User: What surface does this antibody Fv cover on holo-ACP synthase from Rickettsiaceae?

Target: MQNLPSLIVGIGTDIVQIPRIEKLYAKFGEQFLLRNYHELEIKDFWKLTKEKHCLFLAKRFAAKEAISKAFGLGIGAKMSFKEIAIFNDLRGAPSAKIFNKTASYLDNYSIYISLSDDYPVAIAFALVTKIGSLHELPPFGKF

Starting design: VH: QVQLVQSGAEVKKPGASVKVSCKAFGYKFDYYDLHWVRQAPGQGLEWVGWIGAEEDLTNYAQKFQGRVTMTRDTSISTAYMELSRLRSDDTAVYYCARLLDLPTLQDIWGQGTMVTVSS VL: DIQMTQSPSSVSASVGDRVTIACRASESVLLLMNWYQQRPGKAPQLLIYASSYRESGVPSRFSGSGSGTDFTLTINSLQPEDFATYYCQQDRYPYETFGGGTKLEIK

Advisor: It covers a helical stretch of the target, including E39, L40, K43 and K47, and neighboring strands and loops bearing F87, L90, K97 and F99. Numbering is sequential along each chain, with no antibody scheme. Every structure and binding outcome here is a computational prediction, not a measurement.

User: What happens with heavy Y31W and light Y49F?

Advisor: Heavy Y31 rests against target L90, and light Y49, in the framework, against target L40. The mutant ranks worse, so the starting design remains the current lead. No reliable pose emerges to explain why.

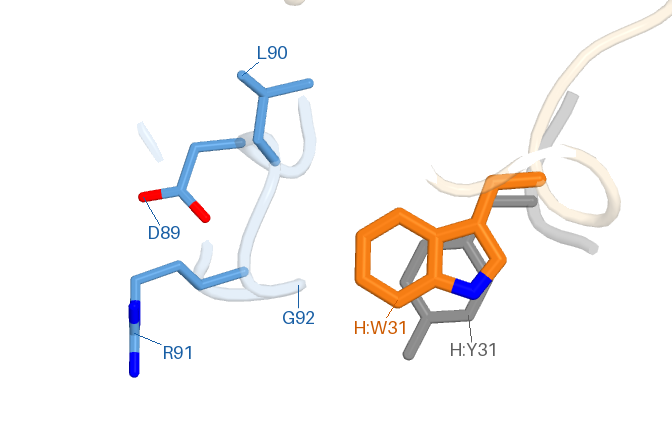
Heavy Y31W, old side chain gray and new orange, with target D89, L90, R91 and G92 in blue. Here and below, any dashes link polar atoms that lie close in one sampled model; the text counts only contacts that most of the models share.

User: And light L31W with light Y93W?

Advisor: Light L31 touches target E39, while light Y93 lies against target W46 and K47. This pair ranks far lower and is dropped. The tryptophans may be too bulky, but the pose is too uncertain to tell.

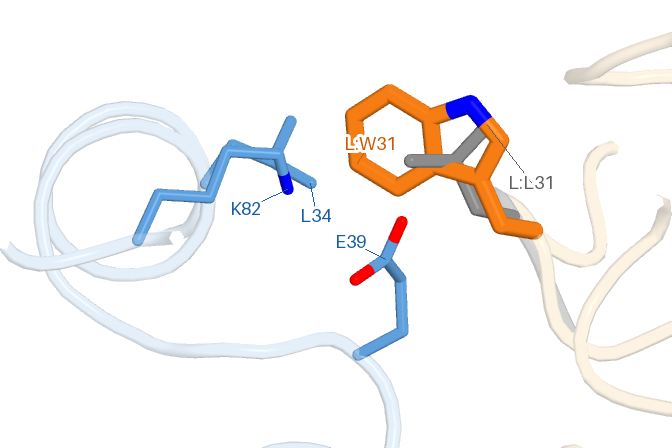
Light L31W beside target L34, E39 and K82.

User: What about heavy P103E?

Advisor: This CDR-H3 proline sits against target F87 and D89. The mutant ranks better and becomes the current lead. Glutamate keeps those contacts, touches target L90 and hydrogen bonds to its backbone. The backbones of heavy L102 and E103 now bond to target K97, and light R92 gains a salt bridge with target E30. Proline is rigid and lacks an amide hydrogen, so replacing it may free the loop to form backbone bonds.

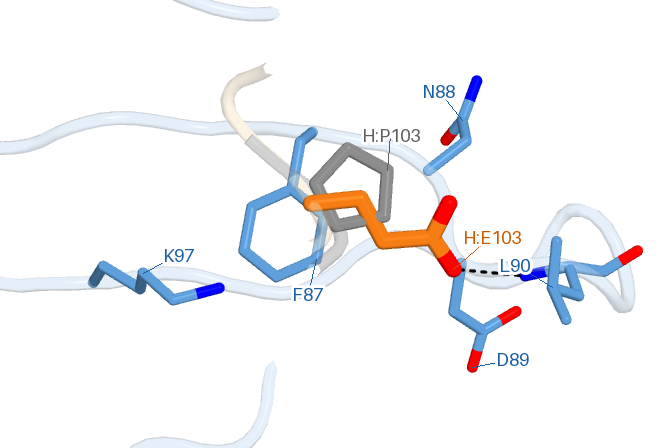
Heavy P103E among target F87, D89, L90 and K97.

User: How does heavy E103I compare?

Advisor: The glutamate contacts target F87, D89, L90 and K97. Isoleucine ranks about the same, so glutamate stays. The mutant retains packing with F87 and L90 and the backbone bond to K97, but lacks the hydrogen bond to L90. That suggests the earlier gain owes more to losing proline than to adding charge.

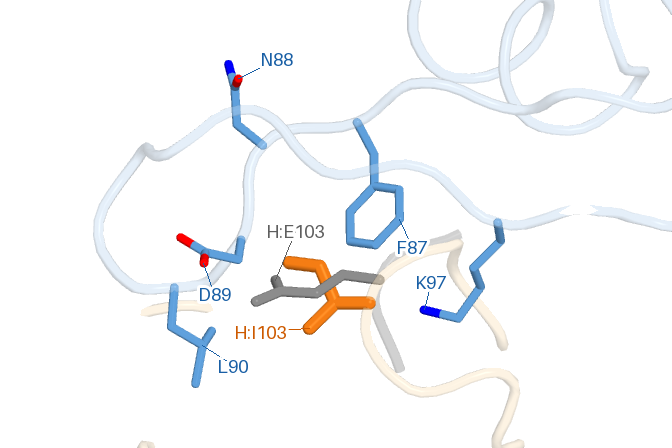
Heavy E103I with target F87, D89, L90 and K97.

User: What do heavy L100K and light L31V do?

Advisor: Heavy L100 meets target L40 and bonds through its backbone to K43; light L31 now touches target L34 and E39. The mutant ranks lower and is set aside. Valine keeps both contacts, while lysine keeps the backbone bond but loses L40. Light L32 also loses target E39, and light Y53 loses its bond to target H38 and contact with F99. Lost hydrophobic packing is a plausible cause, though neither substitution is isolated.

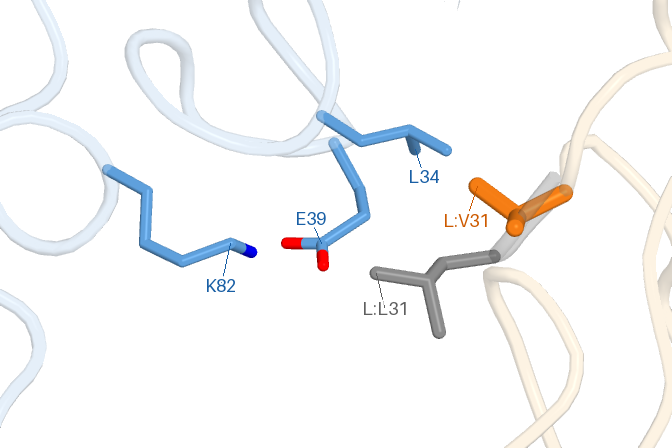
Light L31V near target L34, E39 and K82.

User: And light L30G with light L31S?

Advisor: In CDR-L1, L30 touches target E30 and L34, and L31 touches target L34 and E39. Together the substitutions rank higher, and both enter the current lead. Glycine only grazes E30, serine retains E39, and the light R92 salt bridge disappears. These reduced contacts do not explain the gain; perhaps the loop settles more easily.

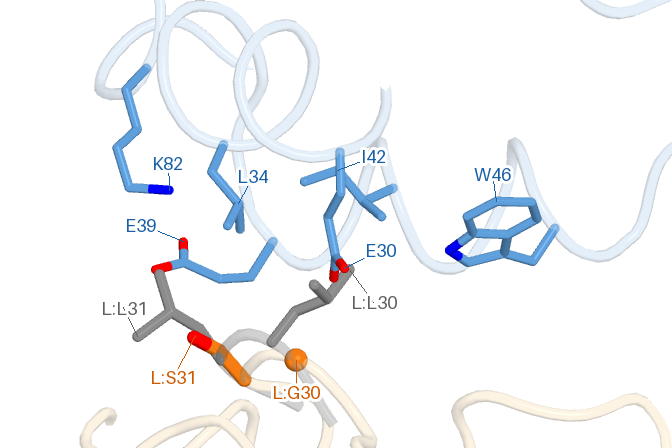
Light L30G and L31S with target E30, L34, E39 and W46.

User: What about light S31K?

Advisor: The serine lies against target E39. The ranking is essentially unchanged, and serine stays. Lysine reaches target L34 as well as E39 but forms no salt bridge, so extra contact here appears to add little.

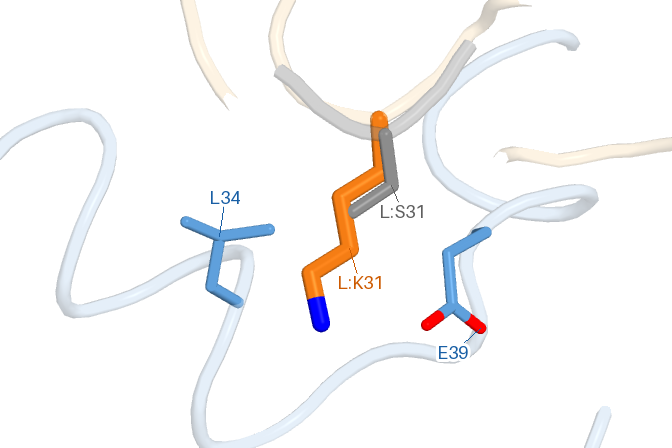
Light S31K beside target L34 and E39.

User: How do heavy F29V and light M33V fare?

Advisor: Neither residue, in CDR-H1 and CDR-L1 respectively, steadily touches the target. This mutant ranks better, and both substitutions carry forward. The valines make no steady target contact either, and heavy E103 loses its packing against target L90. The contacts offer no explanation, though an indirect effect on loop shape is possible.

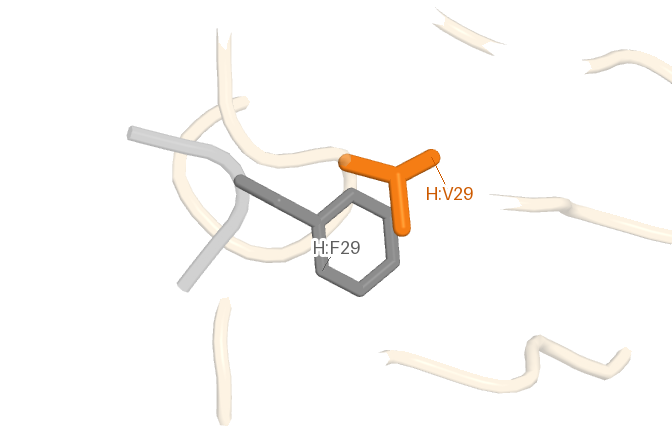
Heavy F29V, with no target residue near enough to draw.

User: What about heavy E54K with heavy L99D?

Advisor: In the current lead, neither has a consistent target partner. The pair ranks far worse and is discarded. Lysine finds no steady partner, but aspartate forms a salt bridge with target K47, and the binder shifts. Heavy Y31 and Y32 gain contacts along target L90 to G92, while heavy L100 loses target L40 and K43, and heavy L102 loses target E41. The new contacts apparently cannot compensate for disturbing CDR-H3.

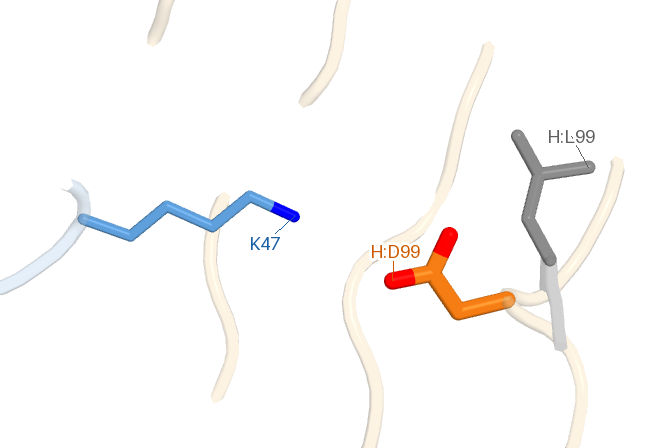
Heavy L99D near target K47, with the earlier binder laid onto the mutant's pose.

User: And heavy Y31D with heavy L99D?

Advisor: Heavy Y31 leans on target L90, while heavy L99 has no stable contact. This mutant also ranks far lower, leaving the current lead unchanged. Heavy D31 scarcely reaches L90, and heavy D99 pairs with target K47. In the shifted pose, heavy D33 and W50 gain packing against K47, but heavy D99 and D33 approach target D44, probably causing repulsion. The same CDR-H3 contacts disappear.

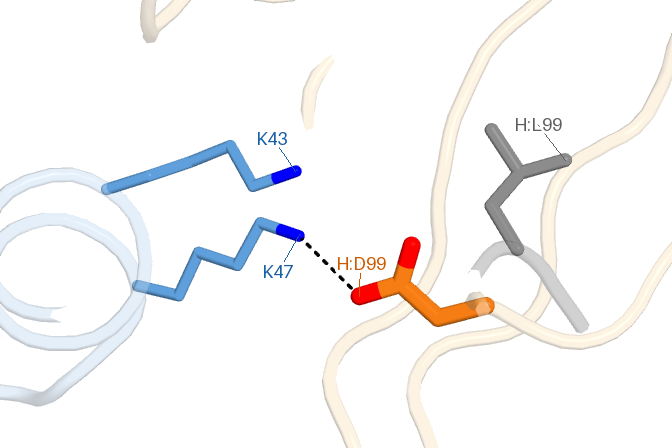
Heavy L99D with target K43 and K47, the earlier binder overlaid on the mutant's pose.

User: What does heavy L99D do alongside light Y95R?

Advisor: Neither original residue holds a steady target contact. The combination ranks far worse and is not kept. Arginine has no steady partner, while aspartate again bridges to target K47. The binder moves, gaining CDR-H1 contacts and losing the same CDR-H3 ones. Although heavy L99D never appears alone, the recurring pattern suggests its salt bridge draws the binder out of position.

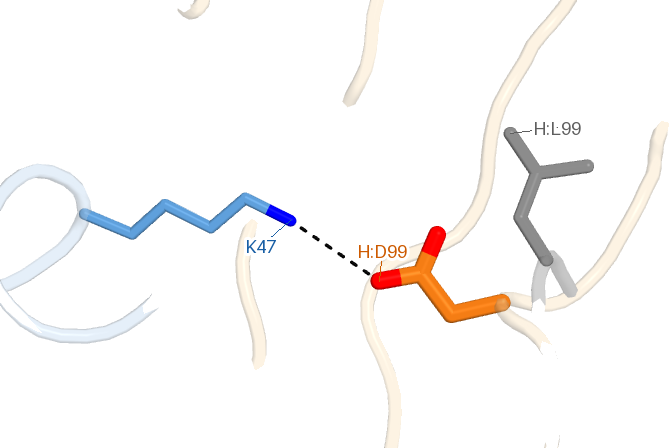
Heavy L99D and target K47, with the earlier binder superimposed on the mutant's pose.

User: How about heavy Y31K and heavy L105Y?

Advisor: Heavy Y31 contacts target L90, and heavy L105 lies across target K97 and F99. Ranking far lower, this mutant is dropped. It has no dependable pose, so lost aromatic packing and crowding by the new tyrosine are only guesses.

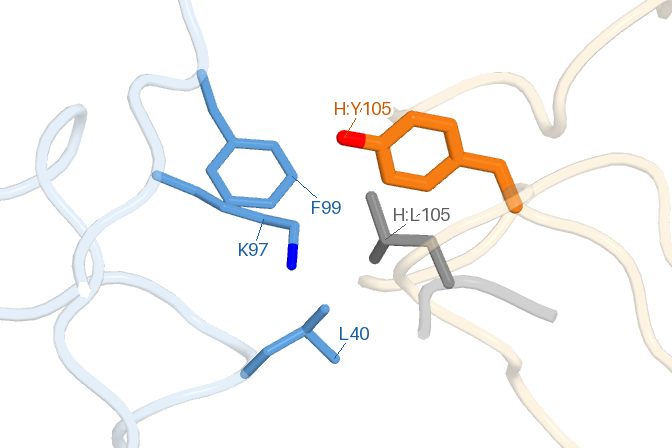
Heavy L105Y near target L40, K97 and F99, with the mutant laid onto the earlier pose.

User: And heavy L102Y with light Y93Q?

Advisor: Heavy L102 nestles among target L40, E41, A85, F87 and F99, and light Y93 covers target W46 and K47. The mutant ranks far worse, so the current lead stands. Its placement is uncertain. Tyrosine may overfill the leucine's pocket, or glutamine may poorly replace a ring against W46.

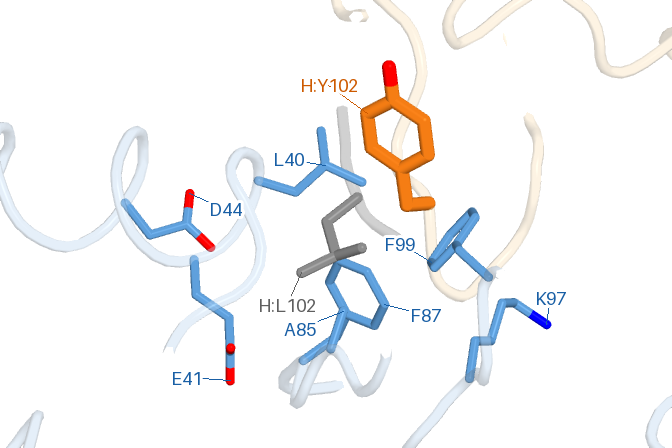
Heavy L102Y among target L40, E41, A85, F87 and F99.

User: What happens with heavy T104S and light S52G?

Advisor: Heavy T104 has no regular target contact, whereas light S52 hydrogen bonds to target K101 through side chain and backbone. The pair ranks lower and is left out. Glycine loses both bonds, light S31 loses target E39, and heavy E103 trades its bond to target L90 for packing. Losing K101 seems a likely cause, though heavy T104S may contribute.

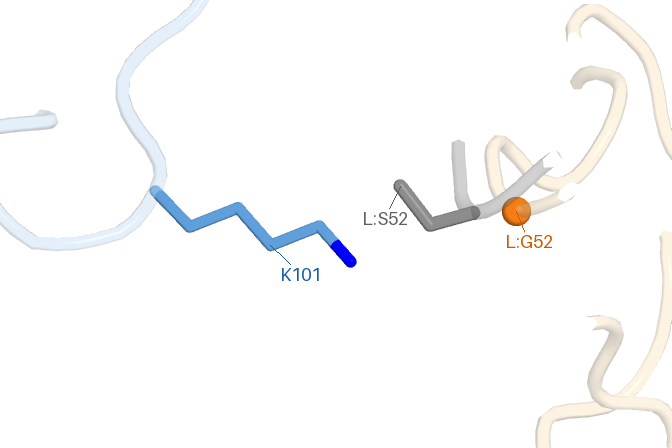
Light S52G beside target K101.

User: What about light S31F with light Y53F?

Advisor: Light S31 touches target E39. Light Y53 hydrogen bonds to target H38 and E39 and rests against H38, F99 and K101. This mutant ranks far lower and is rejected. Light F31 contacts target L34 and E39, and heavy E103 regains packing with target L90, but light F53 merely brushes H38. The missing hydroxyl probably matters, although bulk at light 31 could also hurt.

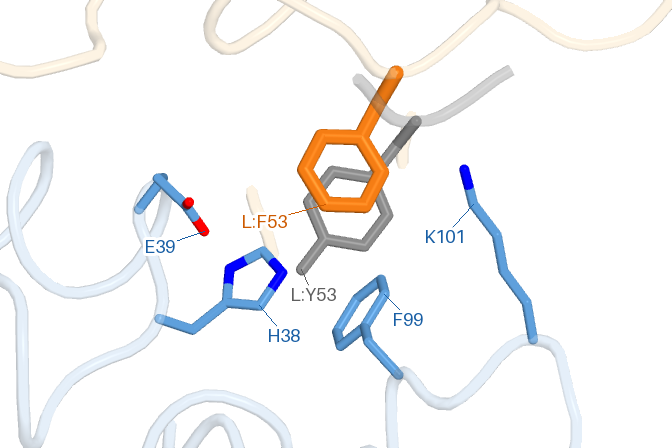
Light Y53F with target H38, E39, F99 and K101.

User: Which design ranks highest overall?

Advisor: The one carrying heavy F29V and P103E with light L30G, L31S and M33V. It ranks far better than the start, and its predicted interface is moderately confident.

Final design: VH: QVQLVQSGAEVKKPGASVKVSCKAFGYKVDYYDLHWVRQAPGQGLEWVGWIGAEEDLTNYAQKFQGRVTMTRDTSISTAYMELSRLRSDDTAVYYCARLLDLETLQDIWGQGTMVTVSS VL: DIQMTQSPSSVSASVGDRVTIACRASESVGSLVNWYQQRPGKAPQLLIYASSYRESGVPSRFSGSGSGTDFTLTINSLQPEDFATYYCQQDRYPYETFGGGTKLEIK

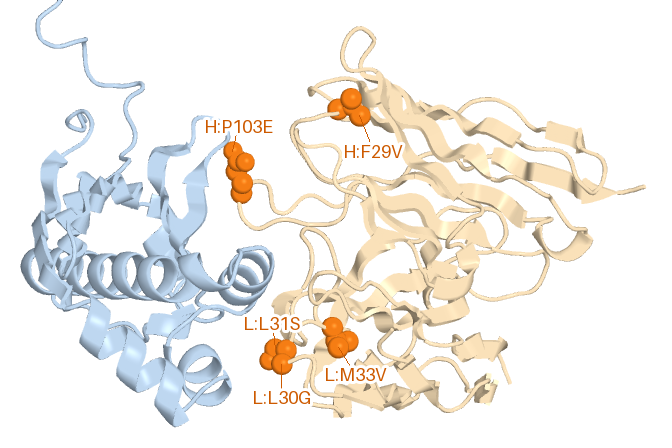
The whole final complex, target pale blue and binder pale orange, with side chains that differ from the start as orange spheres.

User: What does this target want from a binder?

Advisor: The predictions favor leucines at heavy 100, 102 and 105, covering the hydrophobic patch around target L40, F87 and F99. At heavy 103, glutamate and isoleucine both allow a backbone bond to target K97. Around this core, the favored design keeps light S52 and Y53 for hydrogen bonds to target K101, H38 and E39, and tyrosines at heavy 31, light 49 and light 93 for packing. Heavy D33 and light D91 pair with target K47 and K43.

Small residues at light 30 and 31 are favored together, though light 31 tolerates lysine, and so is the pair of valines at heavy 29 and light 33. Judging from paired substitutions, the predictions disfavor aspartate at heavy 99, charge at heavy 31 or 100, larger aromatics at existing contacts, and removing the hydroxyls of light S52 and Y53.